# A minibinder against a heme-binding protein, mutant by mutant

The binder covered a largely helical surface of a heme-binding protein from a Chloroflexota bacterium. Leucine, phenylalanine, methionine and alanine made much of that surface nonpolar, with charged side chains around it.

Target sequence: MDDTIEQRTLSLSGALRVLDTAVAAAERAGLQVSVAVLGRDGQLKAFASMDGASVLSTETARKKALTVLKVGRATHEFAAELKAAMAAEPELFHGMLAMDGIATFGGGVPINVGGQLVGAVAVSGASSEQDEAIAHKAATMLQGERSSGGGNDGD

The starting design, a three-helix minibinder of 69 residues: SSEAELIIKILKAFREGYKEKGLSRAEFLRLVLELVRKFLREHPDNKEVRKFEALVEKMYNKAKREEAQ

Here is the predicted structure of the unmutated complex.
């Protein structure tokens, strides 16, 4: 048994490419958002707040990305579980969500490279669906570099 | 934050205990109360979690009375 393990995390270069993809997608959509990119251990690797993005979107973007790393799933999937919980026990879960610390809406997405979780990206400041779509596009852009040789026989 | 970790544990208890194993409402709320109290032993000055503890305790006691009828 080895006393150490190797784990991949997002490099600064990769984080900046993810960030640029998200900002560019938001610009094309006419949206003003904040974007946070975290490495595997939760380190803030890159961050942008577009001109006109709210101060609240700054904190919310980082919180969404941290939630992804803690839960291991996109925040829209987590939000669906929370919606079911709210429907079943509204008083309990409303009381729980009054506590600080977790993002409950879409817009946070895990970044996977070679099947391994390397970080997370999150977008905040537009609708839940818009934040999610931008985050998803950014999260998967690094996979596009690696998908052309292995997963597509229709070349 | 450490509150985020508590929230995640409570949702896991909801999914695994309440939804999957079919625990009664009182049994589920007792698990939630145990999680909250464990957190407070490590973070005794957290006023937001103490407010939540009080809510959960009230809900648990009510559920327990209703199941006893």

All structures and binding effects here were computed rather than measured, and the predictions may be mistaken. Every mutation was made in the binder, and each mutant was built from, and compared with, the best design so far.

## The patch around target Leu92 and Met96

The first mutant, Ile10→Tyr with Arg25→His and Phe52→Asp, scored far below the starting design. No reliable bound structure emerged. In helix 3, Phe52 had covered target Leu92, Gly95, Met96 and Met99, a greasy place to put a carboxylate. The mutant also removed Arg25, which had formed a salt bridge with target Glu89, so the cause remained uncertain.

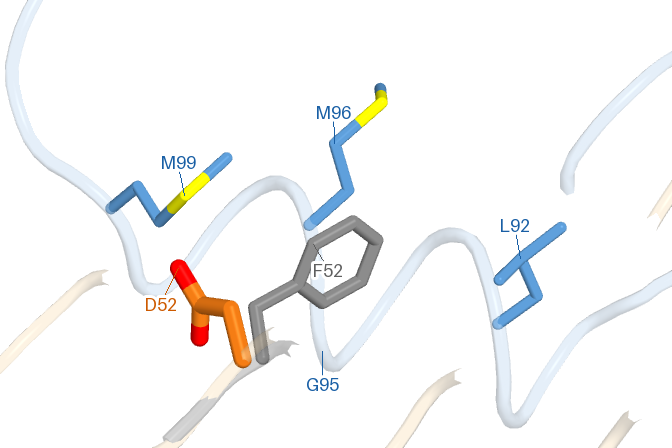
Phe52→Asp laid onto the earlier design's pose beside target Leu92, Gly95, Met96 and Met99, with the old side chain gray, the new one orange and target residues blue. Dashes in these pictures mark polar contacts in a single prediction; the text counts only contacts that most of the models share.

Ser1→Glu, Arg25→Ala, Phe52→Leu and Val56→Leu together also scored far below the start, with no dependable placement. Leucine kept position 52 nonpolar but offered less surface than a ring, and alanine at 25 could not pair with target Glu89. Either might have mattered.

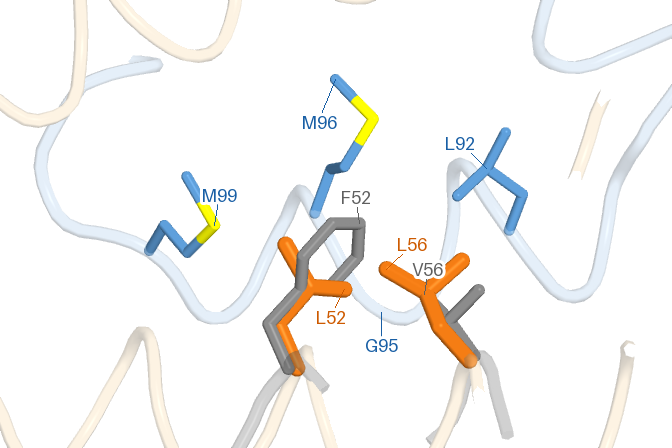
Phe52→Leu and Val56→Leu beside target Leu92, Gly95, Met96 and Met99.

With Ile8→Val, Phe14→Tyr and Phe52→Tyr, the design scored about level with the start, which stayed in place. Tyr52 kept all four of phenylalanine's contacts and added a hydrogen bond to the backbone of target Leu92. In helix 1, Val8 only grazed target Val71, and Tyr14 lost target Ala84. Small gains and losses may have cancelled.

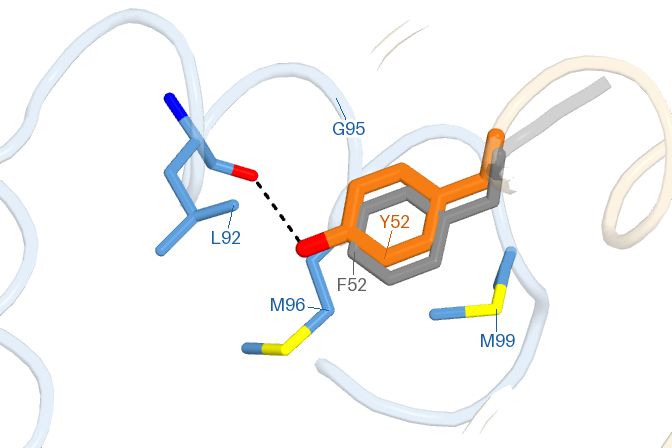
Phe52→Tyr beside target Leu92, Gly95, Met96 and Met99.

Next came Glu20→Lys, Phe28→Tyr, Phe52→Tyr and Val56→Ile, which scored below the start. Its position on the target was unresolved. Since Tyr52 had just been tolerated, suspicion fell on the other mutations or their combination. Binder Phe28 and Val56 had both lain near target Leu92, where extra polarity or bulk may have fitted poorly.

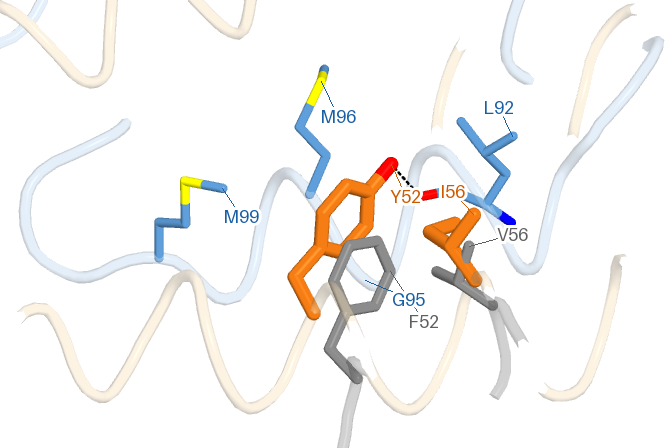
Phe52→Tyr and Val56→Ile beside target Leu92, Gly95, Met96 and Met99.

## The charged rim and the groove under helix 1

The combination of Glu3→Gln, Glu5→Asp and Phe14→Tyr scored above the start and became the best design so far. Glutamates 3 and 5 had only skimmed the target. Now Gln3 hydrogen-bonded to the backbone of target Asp100, and Asp5 formed a salt bridge with target Lys70. Tyr14 kept target Ala85 and Phe93 but lost Ala84 and Ala88. The new polar contacts were a plausible source of the gain, though no mutation was isolated.

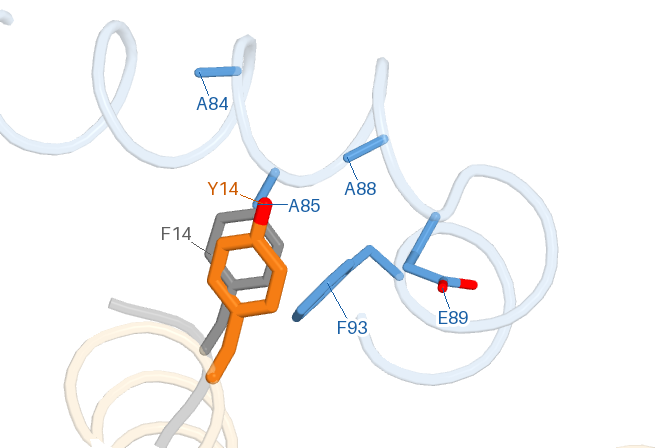
Phe14→Tyr beside target Ala84, Ala85, Ala88, Glu89 and Phe93.

Leu29→Glu, alone in helix 2, scored below that design. Leucine had rested on target Leu92, whereas glutamate gave up that contact and brought a negative charge near target Glu89. Lost packing and repulsion probably outweighed a new contact between binder Ile8 and target Ile102.

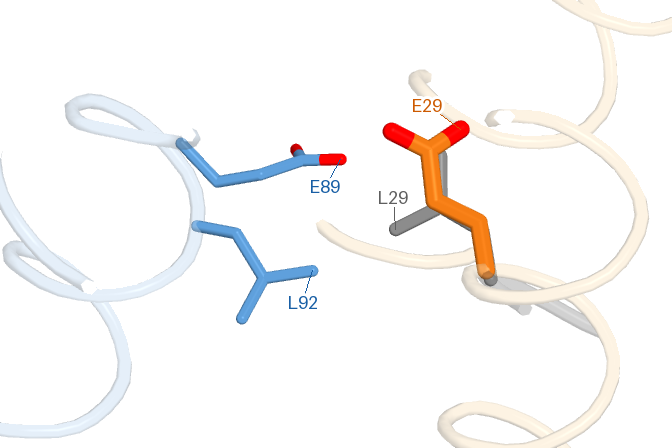
Leu29→Glu beside target Glu89 and Leu92.

A mutant carrying Ile7→Pro, Ile8→Tyr, Leu11→Met and Leu55→Phe scored far below the best design so far. Met11 traded target Phe78 and Met96 for Glu81, Leu82 and Ala85, Tyr8 hardly reached target Val71, and the Asp5 salt bridge disappeared. Phe55 still met target Glu91. Pro7 added a contact with target Phe105, but proline lacks the backbone hydrogen a helix needs and may have distorted helix 1.

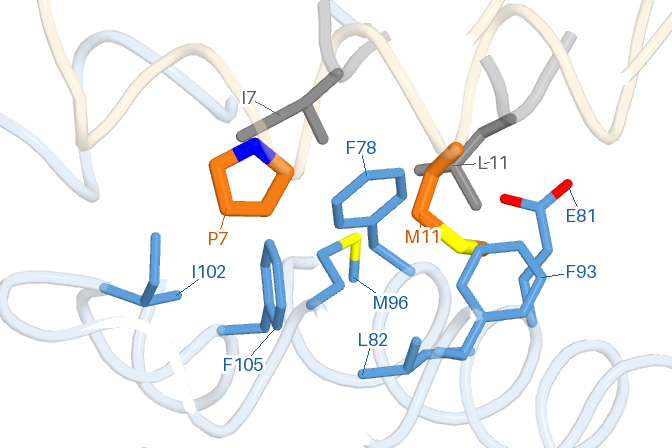
Leu11→Met and Ile7→Pro beside target Phe78, Glu81, Leu82, Phe93, Met96, Ile102 and Phe105.

Met59→Trp was tested by itself and scored far below the best design so far. The flexible methionine in helix 3 had fitted against target Glu91 and Leu92. With tryptophan, no convincing complex formed, suggesting too little room for a rigid double ring.

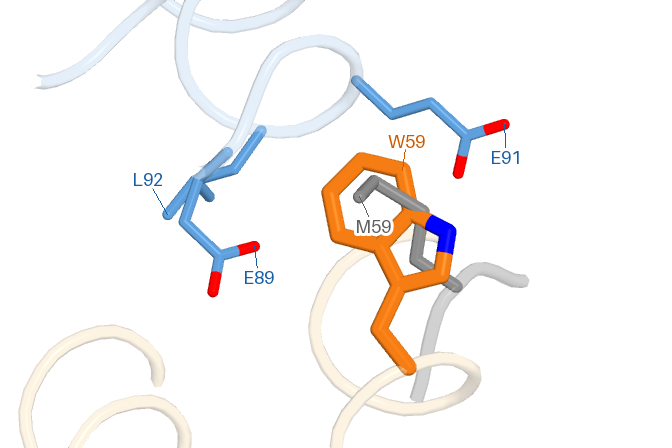
Met59→Trp beside target Glu89, Glu91 and Leu92.

Leu11→Arg, Phe52→Ile and Leu55→Arg likewise scored far below, again without a trustworthy structure. Leu11 had nestled among target Phe78, Phe93 and Met96, where burying a charge would be expected to be costly. The simultaneous loss of the ring at 52 offered a second explanation.

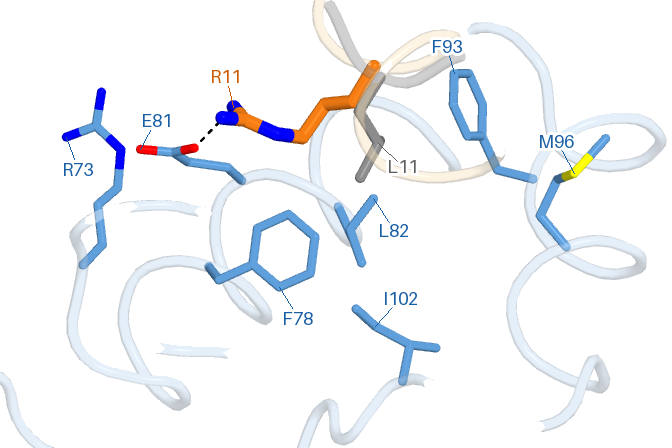
Leu11→Arg beside target Arg73, Phe78, Glu81, Leu82, Phe93, Met96 and Ile102.

Combining Leu6→Val, Ile7→Val and Tyr14→Met gave a mutant that scored far below the best design so far. Val7 kept target Met96 and Ile102, but Val6 lost a faint contact with target Met99. Met14 exchanged target Phe93 for Glu89, and binder Leu29 came off target Leu92. Thinner nonpolar coverage was a possible cause.

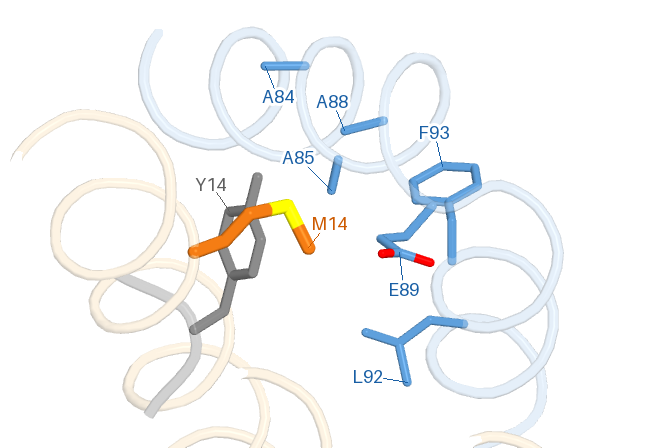
Tyr14→Met beside target Ala84, Ala85, Ala88, Glu89, Leu92 and Phe93.

## Around target Glu89 and Leu92

The pair Arg25→Pro and Phe52→Leu scored far below the best design so far and could not be placed with confidence. It removed both the salt bridge to target Glu89 and the ring over target Met96, while putting proline into helix 2. Those effects could not be separated.

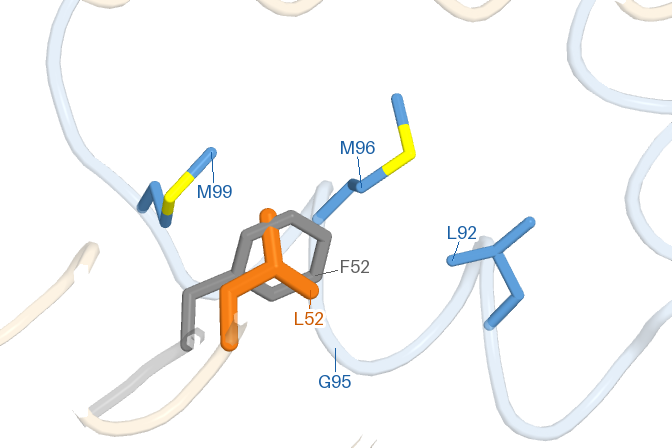
Phe52→Leu beside target Leu92, Gly95, Met96 and Met99.

Swapping two neighbours, Phe28→Leu and Leu29→Phe, scored above the best design so far, and both mutations were kept. Each old residue had touched target Leu92. Now Leu28 made no lasting contact, Phe29 lay against target Glu89, and Tyr14 shifted from target Ala85 to Met86 and Leu92. Gln3 lost its hydrogen bond, and Leu11 left target Phe93. These mixed changes did not clearly explain the gain.

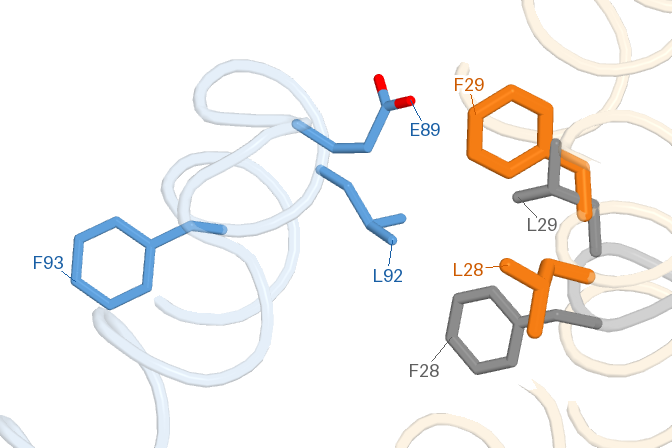
Leu29→Phe and Phe28→Leu beside target Glu89, Leu92 and Phe93.

## Along the target helices, from Lys70 to Phe93

Leu11→Phe, Lys12→Phe, Met59→Leu and Lys64→Arg scored above the swapped design, and all four were carried forward. Phe11 kept target Phe78 and Leu82 and added Glu81, while Phe12 brushed target Val71. Leu59 preserved methionine's contacts, and position 64 stayed clear of the target. Gln3 regained its hydrogen bond and Ile8 reached target Phe78, although Tyr14 and Leu55 lost some packing. A fuller fit along helix 1 probably helped.

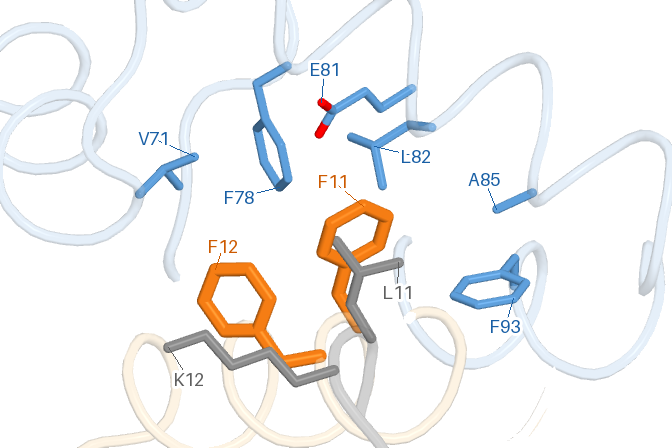
Leu11→Phe and Lys12→Phe beside target Val71, Phe78, Glu81, Leu82, Ala85 and Phe93.

The mutant with Phe11→Trp, Glu48→Leu, Phe52→Val and Leu55→Ala scored far below the best design so far. Trp11 added target Ala85 and Leu48 added target Ala98. However, Val52 retained only target Gly95 of the ring's four partners, Ala55 lost contact, and binder Arg15 lost its salt bridge to target Glu81. Uncovering the patch under position 52 seemed the likeliest cost, though the larger ring at 11 may have contributed.

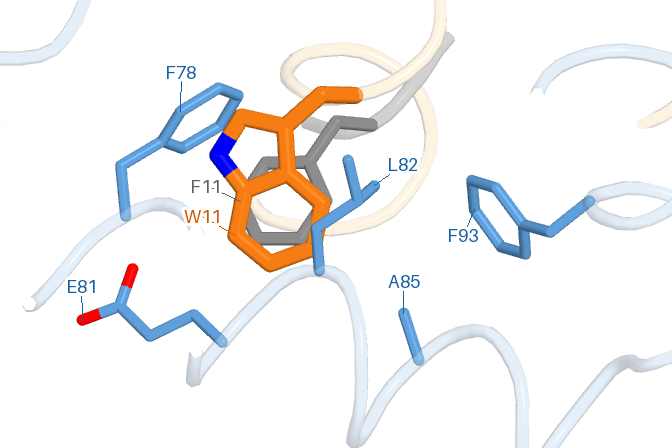
Phe11→Trp beside target Phe78, Glu81, Leu82, Ala85 and Phe93.

On its own, Ile8→Val scored above the best design so far and replaced it. Valine kept target Lys70 and Val71 but released Phe78 and Ile102. Meanwhile binder Phe12 settled onto target Val71, and Glu48 hydrogen-bonded to the backbone of target Asp100. The smaller side chain may have eased crowding beside the new phenylalanines, which had been absent when Val8 appeared in the level-scoring mutant.

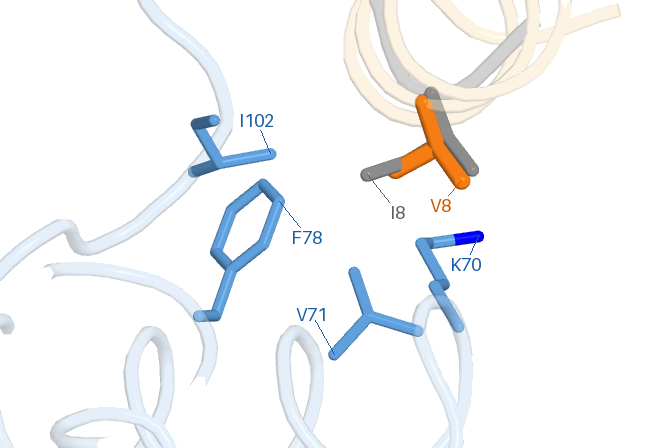
Ile8→Val beside target Lys70, Val71, Phe78 and Ile102.

Ile10→Met, Tyr14→Gly and Arg25→Gln scored far below the Val8 design, leaving no credible bound structure. Ile10 had touched target Met96, and Tyr14 had covered target Ala85, Ala88 and Phe93. Glycine offered no side chain and tends to loosen helices, while neutral glutamine could not replace the salt bridge to target Glu89.

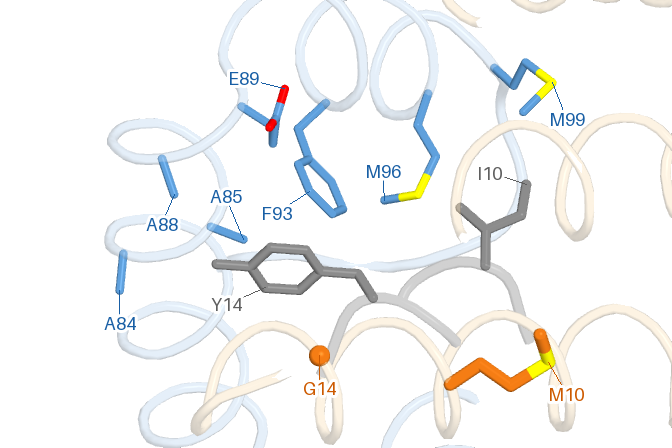
Tyr14→Gly and Ile10→Met laid onto the earlier design's pose beside target Ala84, Ala85, Ala88, Glu89, Phe93, Met96 and Met99.

## The whole interface

The Val8 design was the best overall, scoring far above the start with a confidently predicted interface. It carried Glu3→Gln, Glu5→Asp, Ile8→Val, Leu11→Phe, Lys12→Phe, Phe14→Tyr, Phe28→Leu, Leu29→Phe, Met59→Leu and Lys64→Arg.

Final sequence: SSQADLIVKIFFAYREGYKEKGLSRAELFRLVLELVRKFLREHPDNKEVRKFEALVEKLYNKARREEAQ

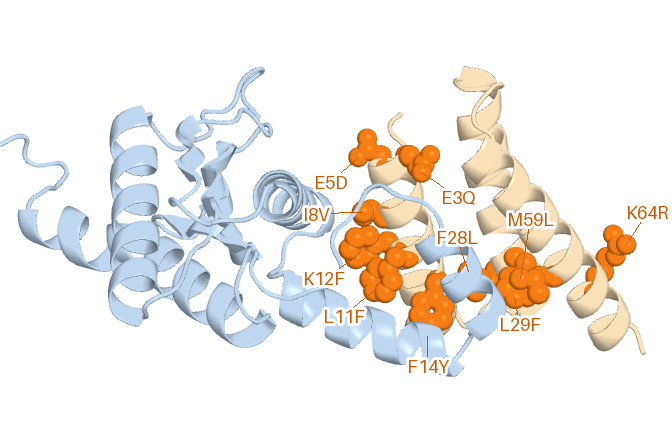
The whole final complex, with the target pale blue, the binder pale orange and side chains that differ from the start as orange spheres.

The predictions favored a nonpolar centre built around aromatic rings: binder Phe52 over target Leu92, Gly95, Met96 and Met99, Phe11 against target Phe78 and Leu82, and Tyr14 against target Ala85, Ala88 and Phe93. Binder Ile7 and Ile10 helped cover target Met96, and Phe29 met target Glu89 and Leu92. Modest side chains suited the tighter spots, with valine at 8 beside Phe12, and leucine or methionine at 59.

At the rim, the best design paired binder Asp5 with target Lys70, Arg15 with target Glu81, and Arg25 with target Glu89, while Gln3 and Glu48 hydrogen-bonded to the backbone of target Asp100.

Single mutations argued most directly against glutamate at 29 and tryptophan at 59. On evidence from combined mutations only, the predictions also disfavored losing the ring at 14 or 52, replacing Arg25, burying charge in the nonpolar centre, and putting proline or glycine into the contacting helices.